# Substitutions in a minibinder against a bacterial ATP-binding protein

The target, a bacterial ATP-binding protein: MLYIITGLPFSGKSTFAKELVRRYGFERTSVDKMMNKRHLDAPNMTQKDWNLVYSEAYGELESLLKAGKTVVFDGGSLLKSERNTIKSIAEKYGVSWKLIYINTSIEEIAHRRKKNLVSQERDQLSDETMDKAFEMFEEPTPDENYITYDQSVNLDKWIDENIAVK

The starting binder, 81 residues in three helices: SDLEMQQHFLIMRAYKLLAYASKPGYSEVRDTLFDLAREAAKVARDDSVSAEEKREKYEEISEKVEEAVELYQELKEEEEQ

The two are predicted to dock like this:
Amino acid sequence: MLYIITGLPFSGKSTFAKELVRRYGFERTSVDKMMNKRHLDAPNMTQKDWNLVYSEAYGELESLLKAGKTVVFDGGSLLKSERNTIKSIAEKYGVSWKLIYINTSIEEIAHRRKKNLVSQERDQLSDETMDKAFEMFEEPTPDENYITYDQSVNLDKWIDENIAVK
Amino acid sequence: SDLEMQQHFLIMRAYKLLAYASKPGYSEVRDTLFDLAREAAKVARDDSVSAEEKREKYEEISEKVEEAVELYQELKEEEEQ
């Protein structure tokens, strides 16, 4: 099984992915994981470095799915084209996939951004960058086999009801 | 395909760099990276553009991303003194 995570910046995508790993021992792969292994950050990477870390993340995904593992792919899913590339890897091996749309409200995102100005847990984004991210975000469509988490339900309860437990 | 992966990696790189340019004083870098990501996505969706022409456009966009990264590093160096 492959879970693909999508949502706006500050929606809680990585926190959600890490919670699935903690609860069920699912495998997690991401571009950020590959960057961290190489001690790279985005400003110091060339296009060749980017191509390498993406290829490694997709290669790890492919290997884990071939091994029959359940995988959470955490990263870079604002665009349908990206989501299509990731799901086609699962389809190549006859692996079922599901898109999880972290549909956190604009109000809650604004609250998290305000809190982040104090905590500095993550890099802050300007209002202009957030507006451009909203413009770029392609909402999931019915053909993308998606389910929505919108923070209206307790996360533990939502996971129990919507994520297959094996 | 190699071309689909090339455009995808280019767009994601530009998008990831936006987080670093989200500070005051980095608006030129931020706006440039966003426009380049949009341009790459637009090229990818245009079925009237040949694969060879798409590759050329992605190379041009990649060069402009490198220039934006250079501007980011200059601004960061000035900020750090």
């Amino acid at each position: 099984m492959l879970y693909i995570i999508t949502g706006l910046p500050f929606s809680g995508k990585s926190t959600f992915a890490k919670e699935l790993v903690r609860r069920y021992g699912f495998e997690r792969t991401s571009v950020d994981k590959m960057m961290n292994k190489r001690h790279l950050d985005a400003p110091n990477m060339t296009q060749k470095d980017w191509n390498l870390v993406y290829s490694e993340a997709y290669g790890e995904l492919e290997s884990l799915l071939k091994a029959g593992k359940t995988v959470v792919f955490d990263g870079g899913s604002l665009l349908k084209s990206e989501r299509n590339t990731i799901k086609s890897i699962a389809e190549k091996y006859g692996v079922s996939w599901k898109l999880i749309y972290i549909n956190t409200s604009i109000e809650e995102i604004a609250h998290r951004r305000k809190k982040n100005l104090v905590s500095q847990e993550r890099d802050q984004l300007s209002d202009e960058t957030m507006d451009k991210a909203f413009e770029m975000f392609e909402e999931p469509t019915p053909d993308e086999n998606y389910i929505t988490y919108d923070q209206s339900v307790n996360l533990d309860k939502w996971i129990d009801e919507n994520i297959a437990v094996k | 395909s190699d071309l689909e992966m090339q455009q995808h990696f280019l767009i994601m790189r530009a998008y990831k760099l936006l987080a670093y340019a989200s500070k005051p004083g980095y608006s030129e870098v931020r706006d440039t990276l966003f426009d380049l990501a949009r341009e790459a996505a637009k090229v990818a969706r245009d079925d009237s553009v040949s694969a060879e022409e798409k590759r050329e456009k992605y190379e041009e966009i990649s060069e402009k991303v490198e220039e934006a990264v250079e501007l980011y590093q200059e601004l960061k160096e000035e900020e750090e003194q």

Binder helix 1 lay across the target's Ala42–Pro43 loop, an aromatic surface formed by Trp50, Tyr54 and Tyr58, and the neighbouring Leu78 and Leu79. Helix 2 presented arginines to target Glu128, Glu135 and Glu138, while helix 3 reached target Pro43.

All structures were models, and computation rather than experiment decided whether a substitution strengthened, weakened or maintained binding. Each variant was compared with its parent, the best design up to that point.

## Phe9→Trp and Arg30→Gln

Binder Phe9, in helix 1, rested against target Asn51, Tyr54 and Tyr58, and Arg30, in helix 2, paired with target Glu128. The variant was predicted to bind worse. It had no reliable pose, so crowding by the larger indole remained only a possibility.

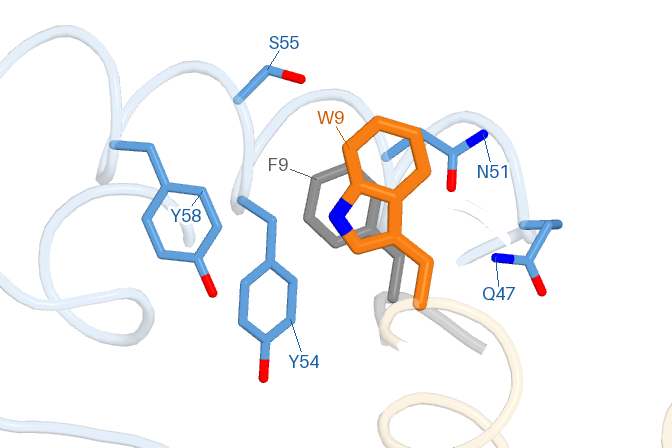
Phe9→Trp, with the old side chain gray, the new one orange, and target residues including Asn51, Tyr54 and Tyr58 blue. Each close-up shows one of several predicted models, with close polar atoms joined by dashes; the description keeps to bonds found in a majority of the models.

## Glu66→Ile

Glu66, in binder helix 3, only grazed target Thr46 and Gln47. The predicted effect of isoleucine was negative, and the complex could not be modelled with confidence. Such marginal contacts did not explain the loss.

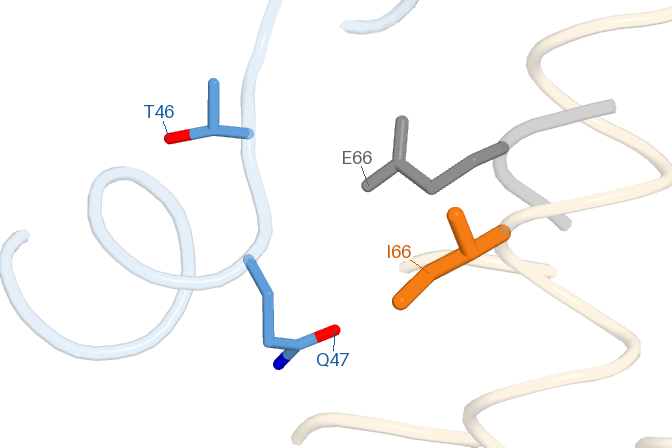
Glu66→Ile beside target Thr46 and Gln47.

## Lys16→Arg and Ser62→Val

Binder Lys16, in helix 1, formed a salt bridge with target Asp32 and lay against Trp50. Ser62, in helix 3, scarcely reached target Gln47. This variant was a far better predicted binder and became the parent.

Arg16 kept both partners, while binder Val62 and Leu10 now packed against target Gln47; binder Ser22 lost its hydrogen bond to target Thr129. A flat guanidinium may suit an adjacent carboxylate and indole, and valine adds nonpolar surface, but the two contributions were not separated.

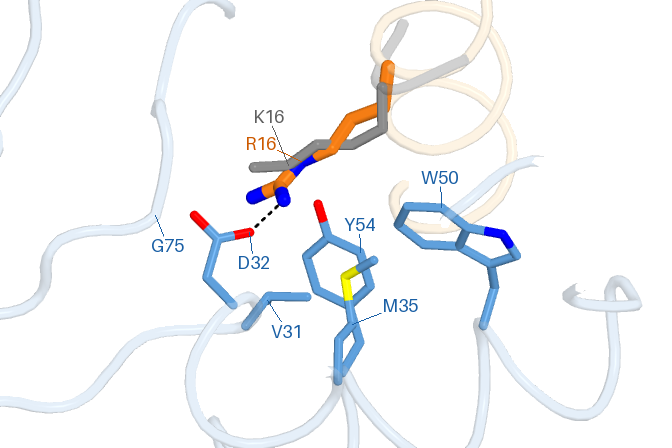
Lys16→Arg near target Asp32, Met35 and Trp50.

## Tyr20→Arg

Tyr20, late in binder helix 1, covered target Ala42 and Pro43. Arginine was inferior by the score. It formed salt bridges with target Asp41 and Asp123 and still touched Pro43, but binder Leu17 lost contact with that proline. The ion pairs probably failed to repay the lost nonpolar packing.

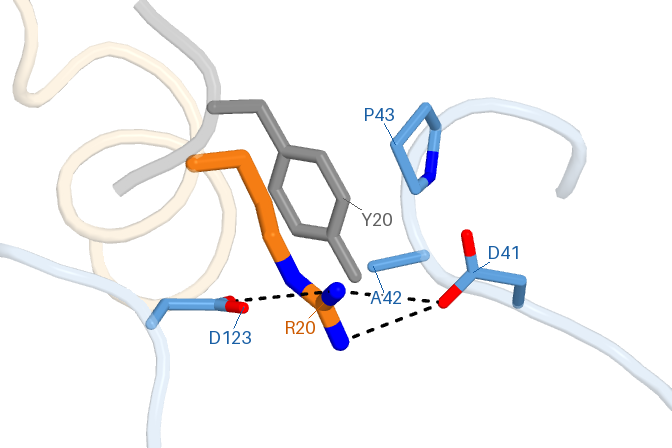
Tyr20→Arg among target Asp41, Ala42, Pro43 and Asp123.

## Arg13→Leu and Tyr20→Phe

Arg13, midway along binder helix 1, hydrogen-bonded to the target's Met45 backbone and Gln47 and lay against Thr46, Gln47 and Trp50. Binder Tyr20 touched target Ala42 and Pro43. The predicted effect was strongly negative, and no dependable pose emerged. Losing arginine's hydrogen bonds seemed a likelier cause than losing tyrosine's hydroxyl, though this variant could not distinguish them.

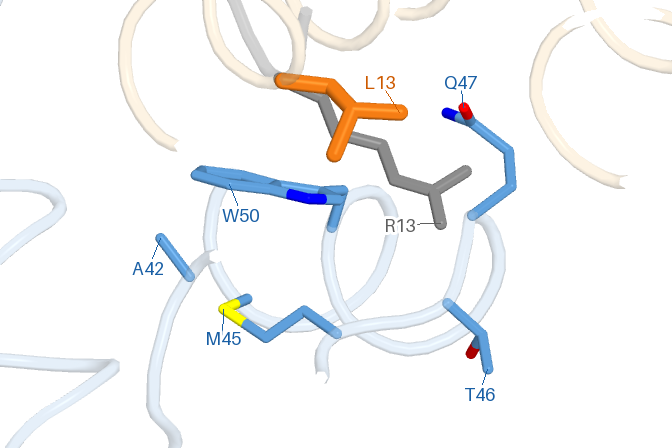
Arg13→Leu facing target Met45, Thr46, Gln47 and Trp50.

## Glu4→Ala and Tyr20→Ala

In binder helix 1, Glu4 had no lasting target contact, whereas Tyr20 met the Ala42–Pro43 loop. The result was a poorer predicted binder. Ala20 retained only Pro43, although binder Leu18 now reached target Lys132 and binder Ser22 bonded again to target Thr129. Removal of the ring was the plausible cost.

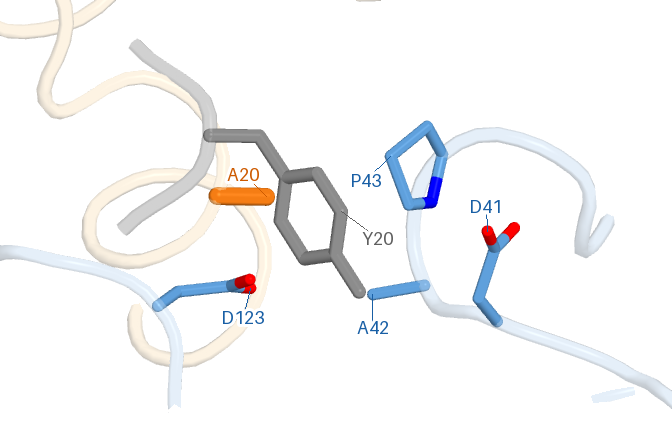
Tyr20→Ala beside target Ala42 and Pro43.

## Arg30→Asn

Binder Arg30 lay along target Glu128 and Thr129, forming a salt bridge with the former. With asparagine, the design was predicted to bind far better, and it became the parent.

Asn30 hydrogen-bonded to target Thr129 and Lys132. Binder Ser22 gained bonds to target Ser126, including its backbone, and binder Met12 reached target Leu79. The short amide apparently allowed a closer fit that was worth more than the ion pair.

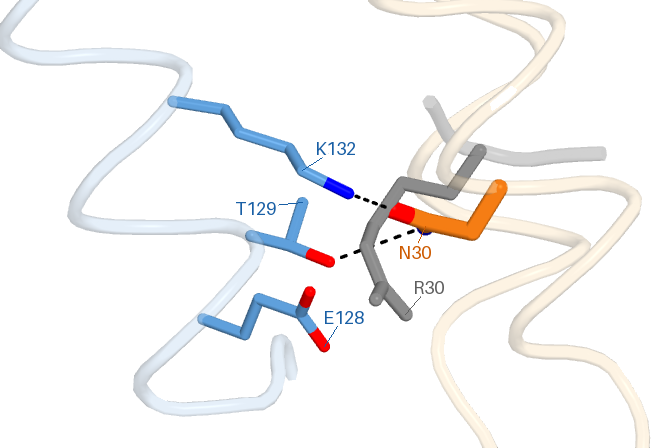
Arg30→Asn opposite target Glu128, Thr129 and Lys132.

## Leu10→Ala

Leu10, in binder helix 1, leaned on target Gln47. Truncation gave a far poorer predicted binder. Ala10 made no persistent contact, and binder Phe9, Met12 and Glu66 lost interactions with target Tyr58, Leu79 and the Gln47 backbone, respectively. Leucine probably helped seat the surrounding interface.

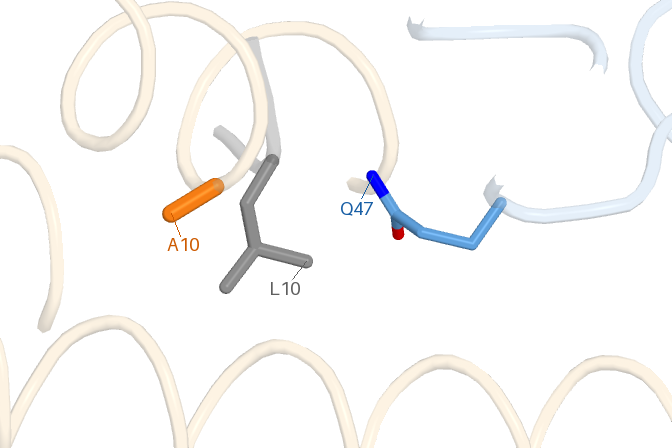
Leu10→Ala next to target Gln47.

## Arg13→Val

Binder Arg13, engaged with target Met45, Thr46, Gln47 and Trp50, was now replaced alone. The variant was far inferior by the score and could not be placed reliably. Like leucine, valine has no side-chain hydrogen-bond donor, suggesting that this site needed arginine's polarity and reach.

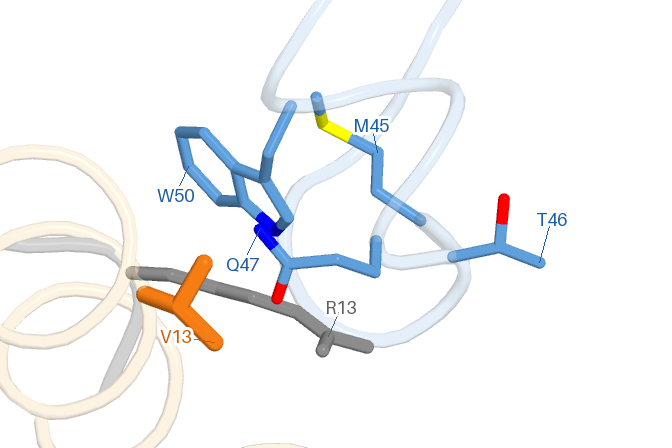
Arg13→Val with target Met45, Thr46, Gln47 and Trp50.

## His8→Met and Gln73→His

His8, in binder helix 1, hydrogen-bonded to target Tyr58 and touched Glu82. Gln73, in helix 3, bonded to the target's Pro43 backbone and Asn44. The predicted effect was positive, and both substitutions were carried forward.

Met8 fitted against target Tyr58, Ser81, Glu82 and Thr85. His73 kept the backbone bond and rested on Pro43, which binder Val69 no longer touched. Broader packing may have outweighed the lost hydrogen bonds, but neither substitution was tested alone.

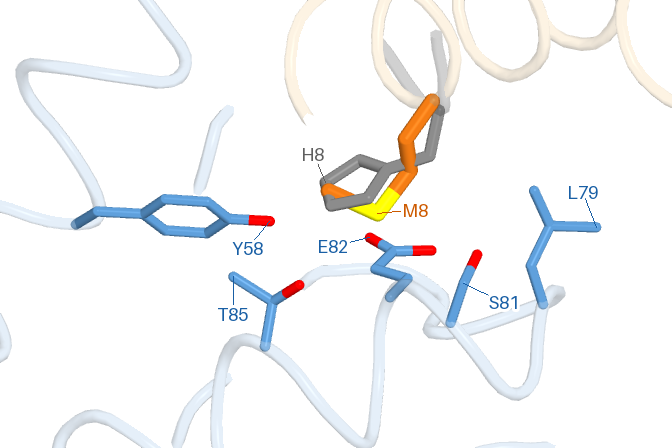
His8→Met among target Tyr58, Ser81, Glu82 and Thr85.

## Ala19→Leu and Arg38→Lys

Ala19, in binder helix 1, brushed target Leu125, and Arg38, in helix 2, paired with target Glu135. The variant was predicted to bind worse. Leu19 packed against Leu125, but Lys38 hardly reached Glu135. Binder Leu18 gained target Lys132, while binder Met8 lost target Ser81, and binder Leu10 and Glu66 lost their interactions with target Gln47. Either the broken salt bridge or a shifted binder could have been responsible.

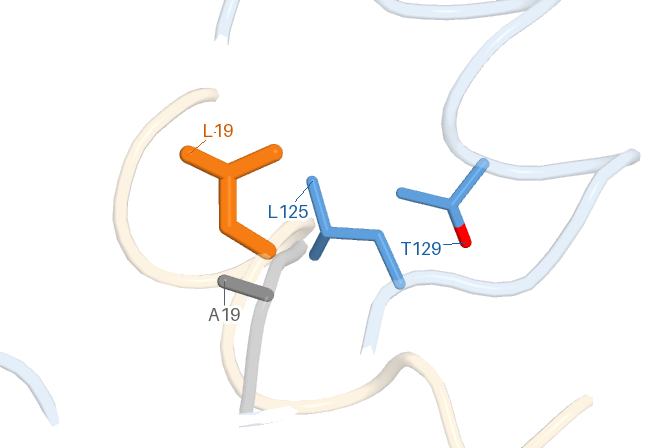
Ala19→Leu near target Leu125 and Thr129.

## Leu17→Asp and Tyr72→Phe

Binder Leu17 (helix 1) and Tyr72 (helix 3) both touched target Pro43, with the leucine also covering Ala42. The variant was predicted to bind far worse and had no trustworthy pose. Placing a carboxylate against this nonpolar patch was the likelier fault, although it was not isolated.

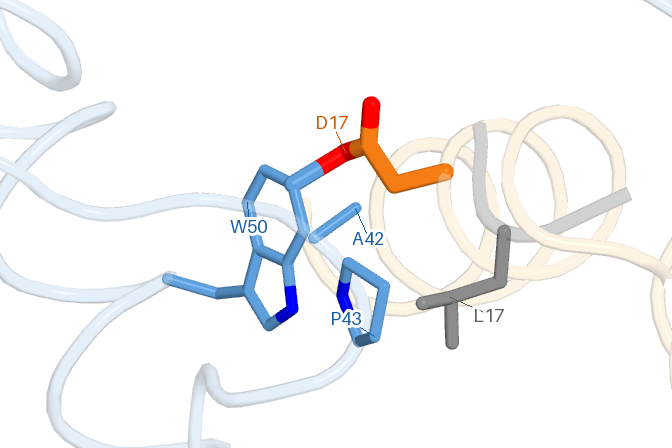
Leu17→Asp near target Ala42, Pro43 and Trp50.

## Gln6→Glu and Ala41→Met

Gln6, in binder helix 1, grazed target Asn51; Ala41, in helix 2, had no stable contact. The predicted effect was roughly neutral, and the parent was retained.

Glu6 found no lasting partner, whereas Met41 reached target Met136 and Glu138. Binder Glu4 and Gln7 gained target Ser81, but binder Met5 and Leu10 lost target Tyr58 and Gln47, respectively. Gains and losses may have cancelled.

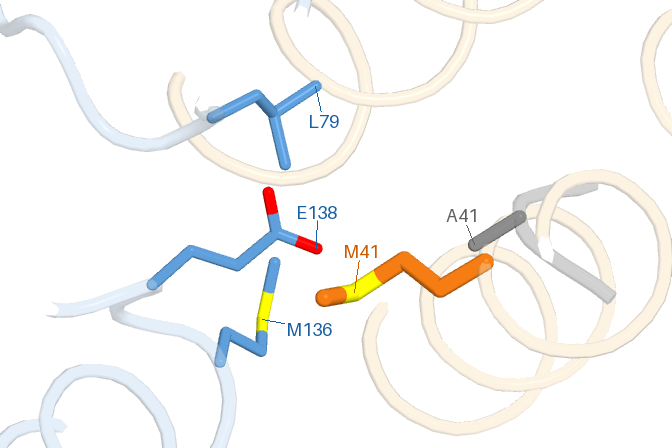
Ala41→Met with target Leu79, Met136 and Glu138.

## Ala19→Leu

Binder Ala19, at the edge of target Leu125, was next changed with binder Arg38 intact. The predicted effect was negative. Leu19 again met Leu125, with the same gain at target Lys132 and losses at Ser81 and Gln47. Leucine alone thus sufficed for a loss, perhaps because its bulk tilted helix 1.

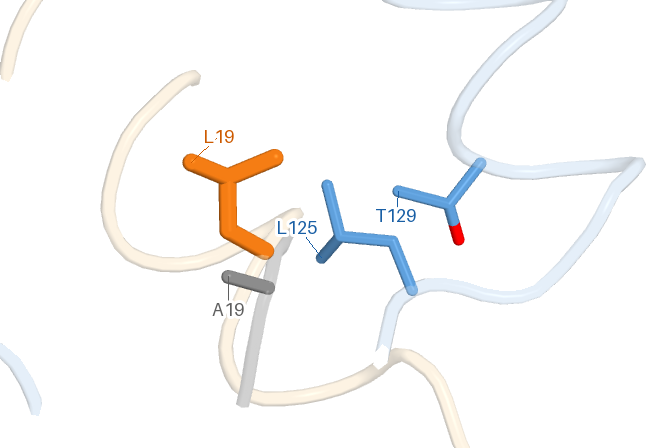
Ala19→Leu beside target Leu125 and Thr129.

## Ser22→Asn and Asn30→Arg

Ser22, in a binder loop, touched target Leu125 and hydrogen-bonded to Ser126 and Thr129. Binder Asn30 bonded to target Thr129 and Lys132. The variant was inferior by the score.

Asn22 touched Leu125 and Ser126 but bonded only to Thr129, and Arg30 returned to target Glu128. Dismantling the short hydrogen-bond network was the probable cost, consistent with the earlier result at position 30.

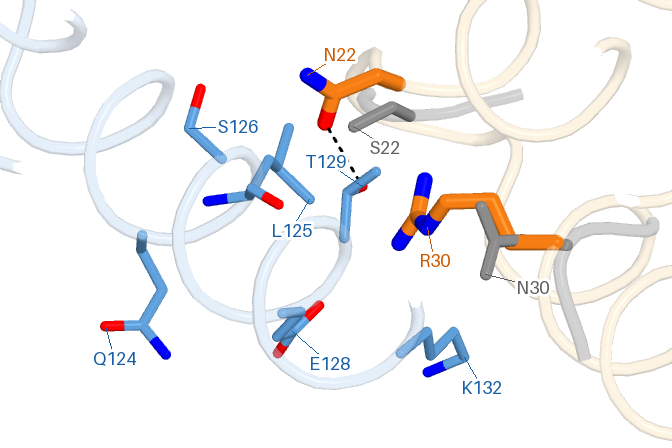
Ser22→Asn and Asn30→Arg along target Leu125, Ser126, Glu128, Thr129 and Lys132.

## The resulting design

The best design carried Lys16→Arg, Ser62→Val, Arg30→Asn, His8→Met and Gln73→His. It was a far better predicted binder than the starting design, with a confidently modelled interface.

Its sequence: SDLEMQQMFLIMRAYRLLAYASKPGYSEVNDTLFDLAREAAKVARDDSVSAEEKREKYEEIVEKVEEAVELYHELKEEEEQ

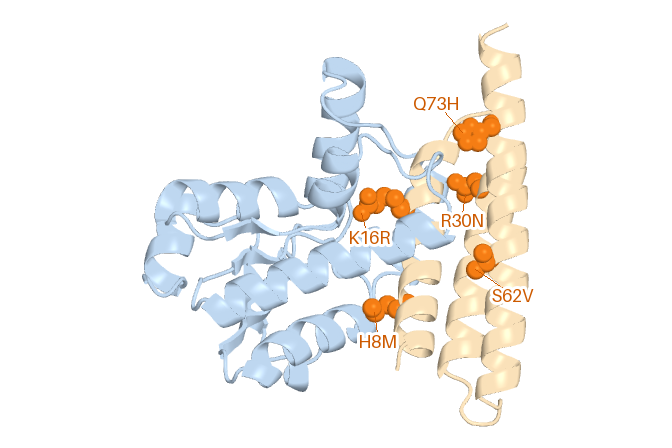
The final complex, with the target pale blue, the binder pale orange, and side chains that differ from the start as orange spheres.

## What the predictions favored

Binder helix 1 carried most of the interface. The predictions favored arginine at position 13, bonded to the target's Met45 backbone and Gln47, supported by leucine at 10. Nonpolar Leu17 and aromatic Tyr20 suited the loop around target Pro43, while binder Phe9, Met12 and Tyr15 covered the target's tyrosines and leucines. Binder Arg16 with Val62, and Met8 with His73, were favored as pairs.

Along target residues 125–132, the models preferred compact binder side chains: alanine at 19, and hydrogen-bonding serine and asparagine at 22 and 30. Binder Arg38 and Arg45 remained paired with target Glu135 and Glu138.

The predictions argued against aliphatic replacements at binder position 13, truncation at 10 or 20, charge at 17 or 20, bulk at 19, and isoleucine at 66. A new salt bridge or local contact was no guarantee of better predicted binding when packing elsewhere was lost.